An arginine near the end of the target's last helix was touched by a loop and two strands of the starting binder. The target was a DJ-1/PfpI domain-containing protein from an Alphaproteobacteria bacterium, possibly one domain of it, and the binder was a 76-residue minibinder. All structures and outcomes here were computed, with no measured affinity behind them.

Target: MLVLPGGVKALEKLRQEKHVPAFIARWNERRKPIASTCHGAQLLISAKVAKGRKLSAYYSIEDDVNNAGAQYVNAPFVVDGNLVSSPHYQWMGEWMNAAIDLARKA

Starting binder: DDDDAVRIRIIIIVYDDDDDDDDDDDDGIRIYVFTAKVSNSPSSRLETKRRVWPYMQGEADDDVEILSLKQLSELQ

A model of the two together, with the target as the first chain:
């Protein structure tokens, strides 16, 4: 299970490291579980794995998510295939339970 | 294998802006890897969540493997 916890500074630094988006893309290609929260969705965008997906992300990046060809959903967590996403740490419990459920089935 | 407990590799990719003044060394990037054995029980799930939570805040645990960016690129 790959966990992308978010954070504005984290996303800005990590998306510039070519190994990070590349790893996310390979992980997703193998349909392995991904749990993203907050600004972690922008790493999914940089990895080019957000298109055609339903996902949640930090409230301020709704336009970024939609413009990447995804469907932004404001909910405690969103499950779309191998991807579990959440907008904010306040939903940590629900988000991680859903991610565990997904990883236990993978 | 289809039993109640499953072994899950958990990979957490974070940036820890911890010490401020050392920003040129990649020492802010942290890639934590550990394995959790997770059953469907509430206690097993709670243990897993409690193990993940500190790393989401950039806090290290002493029993967890830390990867370099190169090691991440080689992880299959």

That arginine was R104. The binder's first strand paired with the target's opening strand at M1 and V3, its first helix lay against target Y89 to D101, and its second helix approached target E17 to R26. Each candidate was made from the parent, the best design so far, by changing binder residues.

## Candidate 1: I12R/D17N/L69R

I12 had packed against target V3 and P5, D17 had formed a salt bridge with target K9, and L69 had touched target E17 and H19. The changes were predicted to destabilize the complex severely, leaving no reliable binding geometry. Charge on a hydrophobic strand position and loss of the salt bridge were both plausible causes.

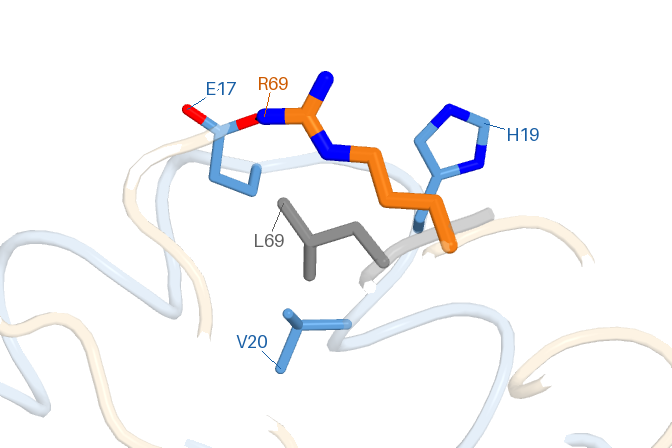
L69R beside target E17, H19 and V20, with the old side chain gray, the new one orange and target residues blue. The close-ups each come from a single predicted structure, whose polar contacts are dashed; some don't hold up in repeat predictions, and the text doesn't count them.

## Candidate 2: I11F/I13T/R45H

I11 had touched target L2, F23 and W27, and I13 target L2, L4 and L14. R45 had bridged to target D101. A large destabilization was predicted, and the binder could not be placed with confidence. Crowding at position 11 or loss of arginine's reach may have contributed.

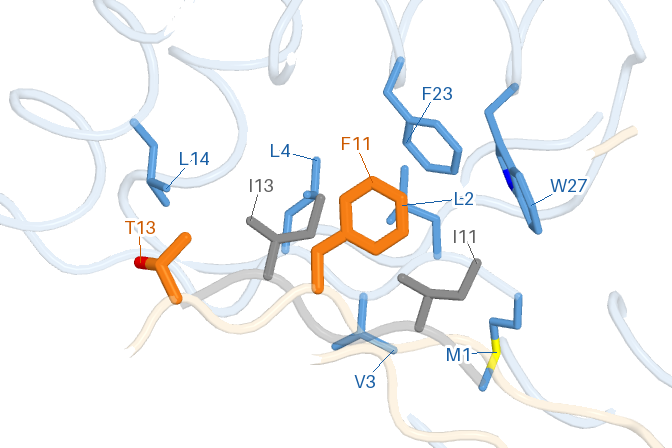
I11F/I13T laid onto the parent's pose, near target L2, L4, L14, F23 and W27.

## Candidate 3: A5L/L69R/S73A

A5 had grazed target R104, L69 had rested on target E17 and H19, and S73 had touched target H19. This set was predicted to destabilize the complex. R69 formed a salt bridge with target E17, but H19 lost both contacts and L5 found no partner. An exposed ion pair was apparently insufficient compensation.

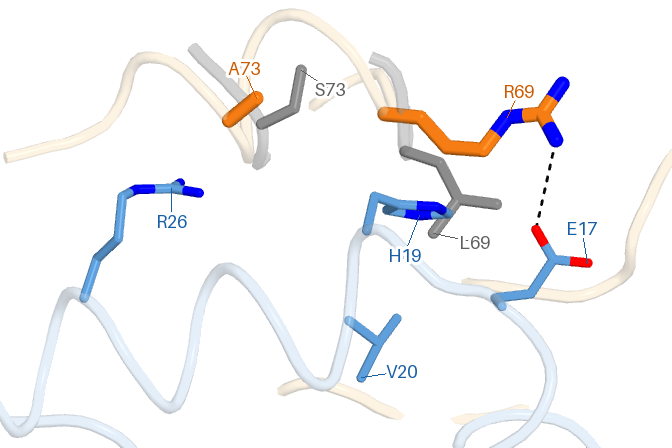
L69R/S73A with target E17, H19, V20 and R26.

## Candidate 4: D3E/A5Q/L72Y

D3 had lacked a steady contact, A5 had brushed target R104, and L72 had packed against target F23. The predicted complex was less stable. Y72 still met F23, but the binder's first strand lost packing with target L4, P5 and K9. The larger ring may have shifted the fit.

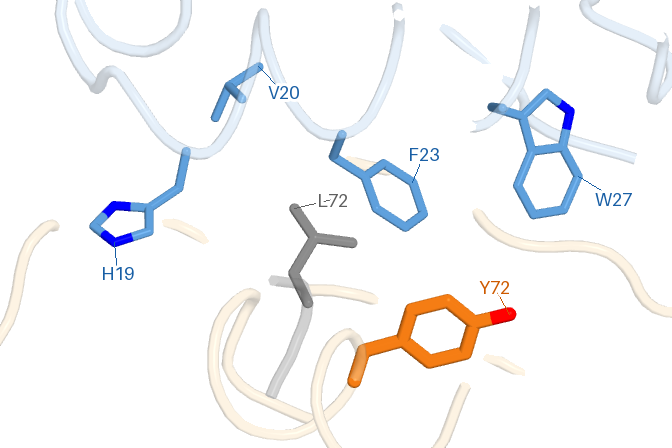
L72Y with target H19, V20, F23 and W27.

## Candidate 5: I11N/L75V

I11 and L75 had both packed against target F23. Their replacement was predicted to destabilize the complex. N11 preserved strand pairing and added a hydrogen bond to target M1's backbone, but neither new residue reached F23. Covering that ring seemed to matter more than the extra bond.

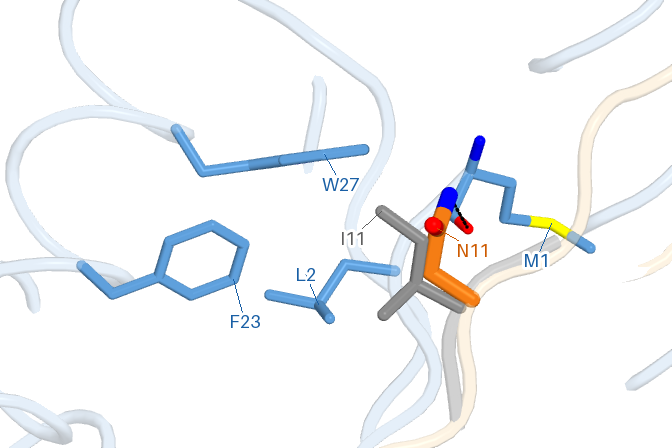
I11N with target M1, L2, F23 and W27.

## Candidate 6: I29L/R45L/L72D

I29 had touched target L14 and E17, R45 had engaged target N97, I100 and D101, and L72 had covered target F23. Predicted stability fell. L29 traded E17 for target V20, and L45 kept only I100. D72 gained a salt bridge to target R26, but placed a carboxylate against F23, probably a poor match.

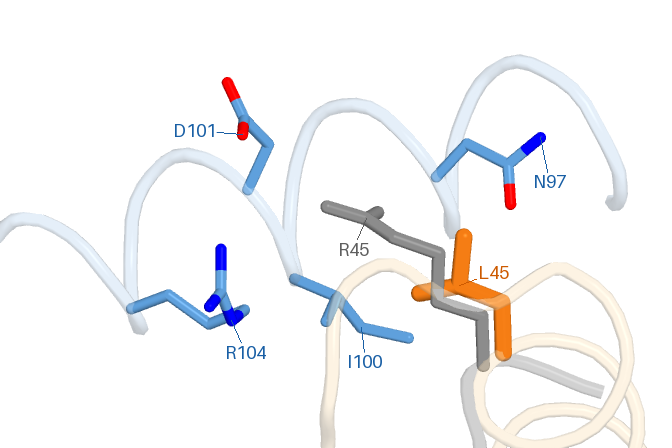
R45L with target N97, I100, D101 and R104.

## Candidate 7: L72K/Q76D

L72 had lain against target F23, and Q76's backbone had hydrogen-bonded to target R30. The pair was predicted to destabilize the complex. Neither charged replacement held a steady contact, suggesting that the binder's tail had loosened.

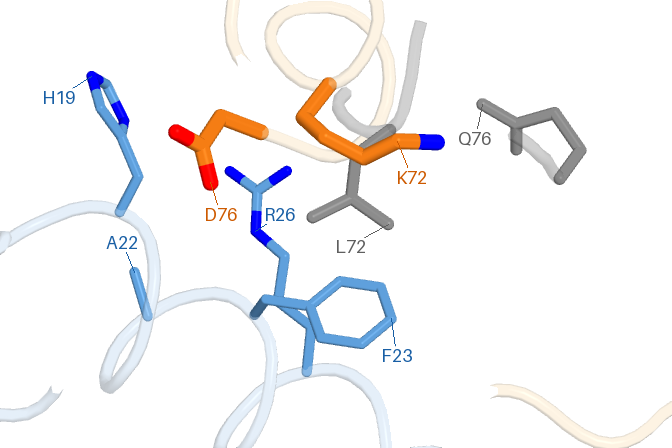
L72K/Q76D near target H19, A22, F23 and R26, with the parent laid onto the new pose.

## Candidate 8: D3L/D4E/L69A

D3 had been free of the target, D4's backbone had bonded to target R104, and L69 had touched target E17 and H19. Predicted stability was essentially unchanged, so the parent stayed. E4 retained the backbone bond and A69 still met E17, suggesting that neither original side chain was essential.

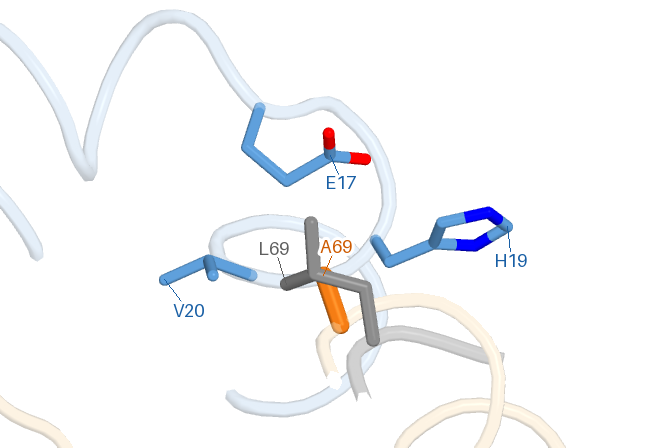
L69A with target E17, H19 and V20.

## Candidate 9: I13A/V52I

I13 had packed against target L2, L4 and L14, while V52 had only skimmed target M96. The changes were predicted to leave stability about level and were not kept. A13 retained L14 and its backbone pairing with target V3, while I52 packed against M96. The gain may have offset the loss.

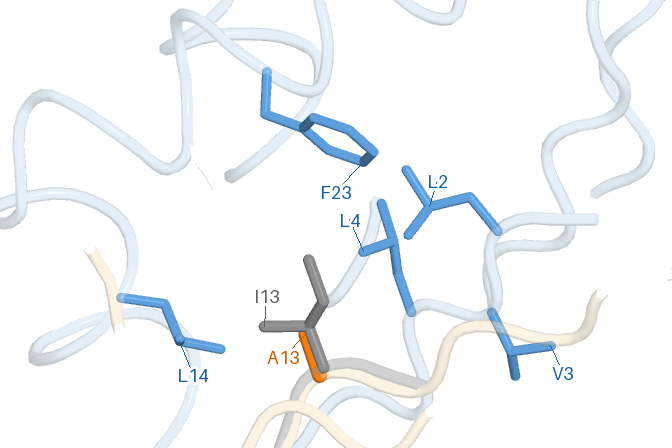
I13A with target L2, V3, L4, L14 and F23.

## Candidate 10: Y15Q/N40Y/Q76E

Y15 had spanned target K9, A10 and K13, N40 had grazed target R104, and Q76 had bonded to target R30. Destabilization was predicted. Y40 packed against R104 and E76 kept the backbone bond, but Q15 lost K9. Glutamine probably covered the lysines' aliphatic stems less well than a ring.

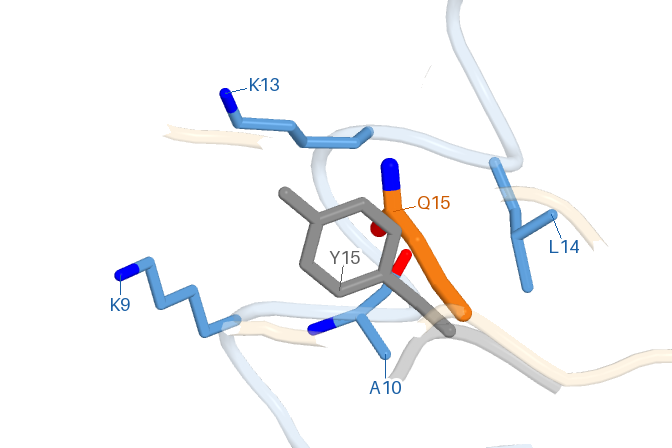
Y15Q with target K9, A10, K13 and L14.

## Candidate 11: R9Q/I11Q/M56L

R9 had paired with target M1, I11 had touched target L2, F23 and W27, and M56 had nestled among target P5, Y89, M92 and W95. The combination was predicted to destabilize the complex. Q9 and L56 preserved those contacts, whereas Q11 lost L2 and F23, making the polar residue at 11 the likeliest cause.

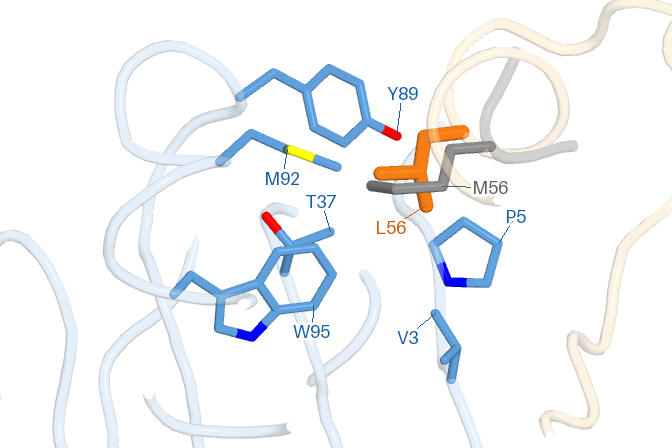
M56L with target V3, P5, T37, Y89, M92 and W95.

## Candidate 12: D4P/M56E

D4's backbone had bonded to target R104, and M56 had occupied the hydrophobic patch around target W95. Little change in stability was predicted, and the parent remained. P4 kept the bond, but E56 had no steady contact. New packing by binder V52 on target M96 and binder W53 on target P5 perhaps compensated.

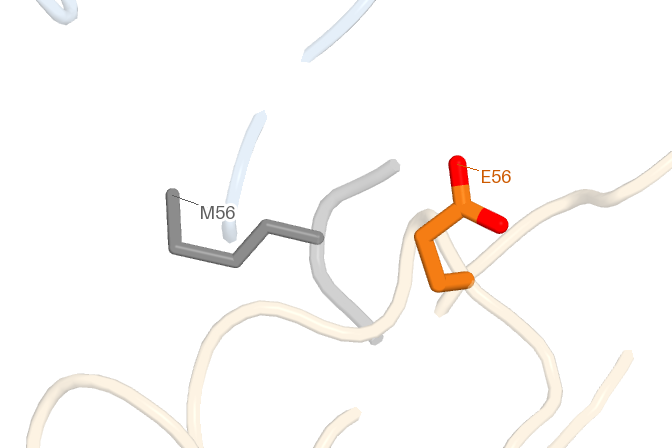
M56E with the parent laid onto the new pose and no target residue close enough to draw.

## Candidate 13: R9M/Y15F

R9 had paired through its backbone with target M1, and Y15 had lain across target K9, A10 and K13. These changes were predicted to destabilize the complex greatly. No trustworthy pose emerged, and the parent's contacts did not explain so large an effect.

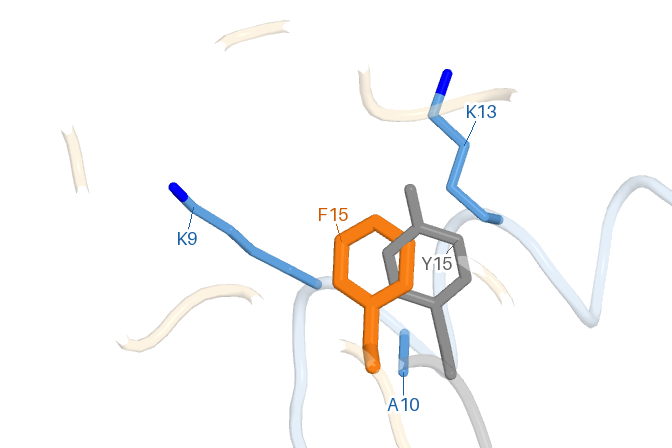
Y15F with target K9, A10 and K13.

## Candidate 14: E47A/L69A

E47 had made no steady target contact, and L69 had touched target E17 and H19. The pair was predicted to stabilize the complex and became the parent. A69 kept only E17, and binder S73's contacts with target H19 and R26 faded. Since L69A had also appeared in a neutral candidate, alanine's helix preference at 47 may have helped, though neither change was tested alone.

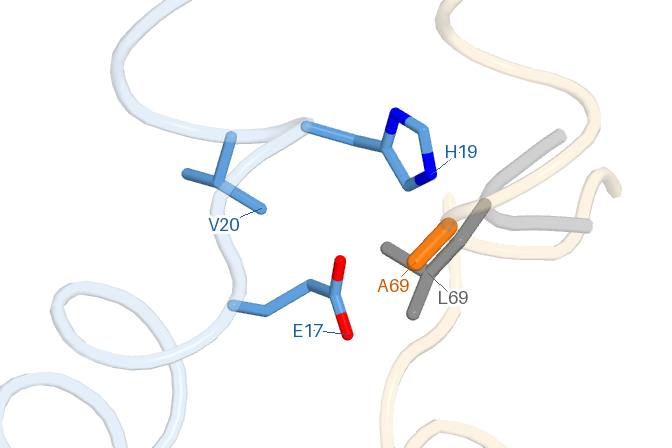
L69A with target E17, H19 and V20.

## Candidate 15: K49A/S73P/E74H

K49 had packed against target M96 and hydrogen-bonded to target N97. S73 now only brushed target H19 and R26, and E74 had no partner. The predicted complex was more stable, and all three changes were carried forward. A49 kept M96, binder R45 hydrogen-bonded to N97, and binder P73 and L72 packed against H19. A shorter residue at 49 may have let the helix settle.

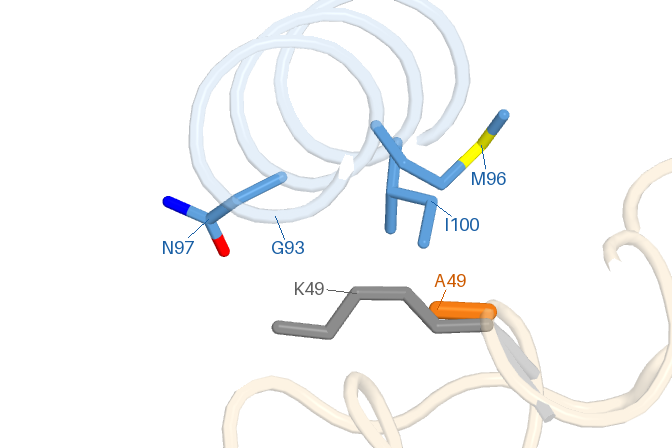
K49A with target G93, M96, N97 and I100.

## Candidate 16: A49V/L75A

A49 had touched target M96, and L75 target F23. The changes were predicted to destabilize the complex. V49 added target M92, but A75 scarcely reached F23, and packing against target H19 and R104 was lost elsewhere. As with L75V, shortening the leucine probably left the ring less covered.

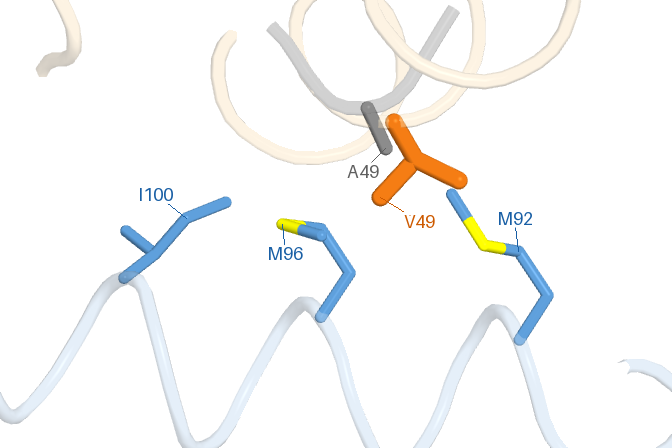
A49V with target M92, M96 and I100.

## Candidate 17: R7N/P54R

Neither R7 nor P54 had touched the target steadily. Their replacement was predicted to stabilize the complex, giving a new parent. The new residues also stayed clear of the target, although binder V52 gained target M92. Removing a proline from the first helix may have improved its shape, but the contacts could not establish this.

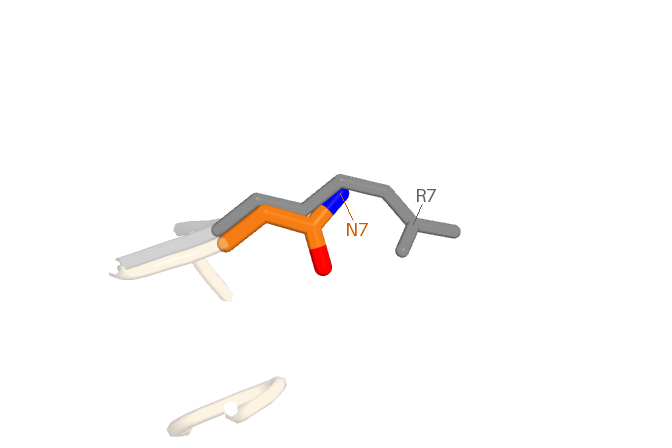
R7N, with no target residue close enough to draw.

## Candidate 18: I8M/Q76A

I8 had packed against target A103, and Q76 had skimmed target W27, R30 and K32. Stability was predicted to decline. M8 added target R104, while A76 lost contact. Methionine's flexibility or the detached tail may have been responsible.

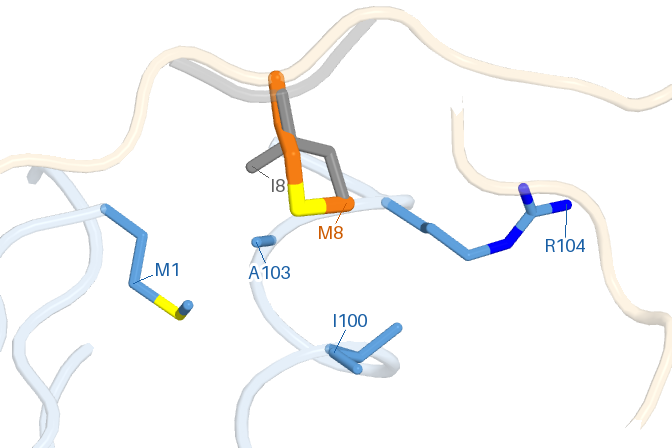
I8M with target M1, I100, A103 and R104.

## The final design

Candidate 17 was the best overall, carrying R7N/E47A/K49A/P54R/L69A/S73P/E74H. Its complex was confidently modelled and predicted to be far more stable than the starting one.

Final binder: DDDDAVNIRIIIIVYDDDDDDDDDDDDGIRIYVFTAKVSNSPSSRLATARRVWRYMQGEADDDVEILSAKQLPHLQ

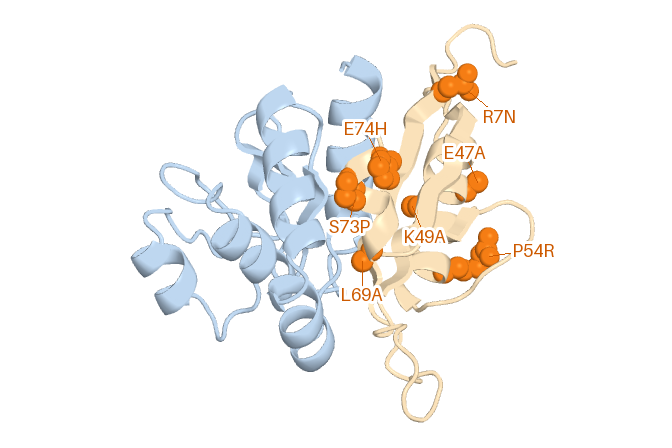
The final complex, with the target pale blue, the binder pale orange and changed side chains as orange spheres.

## What this target wanted

The predictions favored a binder strand paired with target M1 and V3, carrying isoleucines at 11 and 12 and tyrosine at 15 against target K9 to L14. They favored leucines at binder 72 and 75 over target F23, and retained salt bridges from binder D17 to target K9 and binder R45 to target D101. Target R104 was held largely by backbone hydrogen bonds.

Alanine suited binder 49 and 69. Binder V52, W53 and M56 covered the patch around target M92, although losing M56's contacts or shortening I13 was tolerated in particular combinations.

Candidates with polar or aromatic residues at binder 11, charge or tyrosine at 72, shorter residues at 75, arginine at 69, or any tested replacement of Y15 or Q76 were disfavored. Because changes always came in groups, these preferences remained inferences.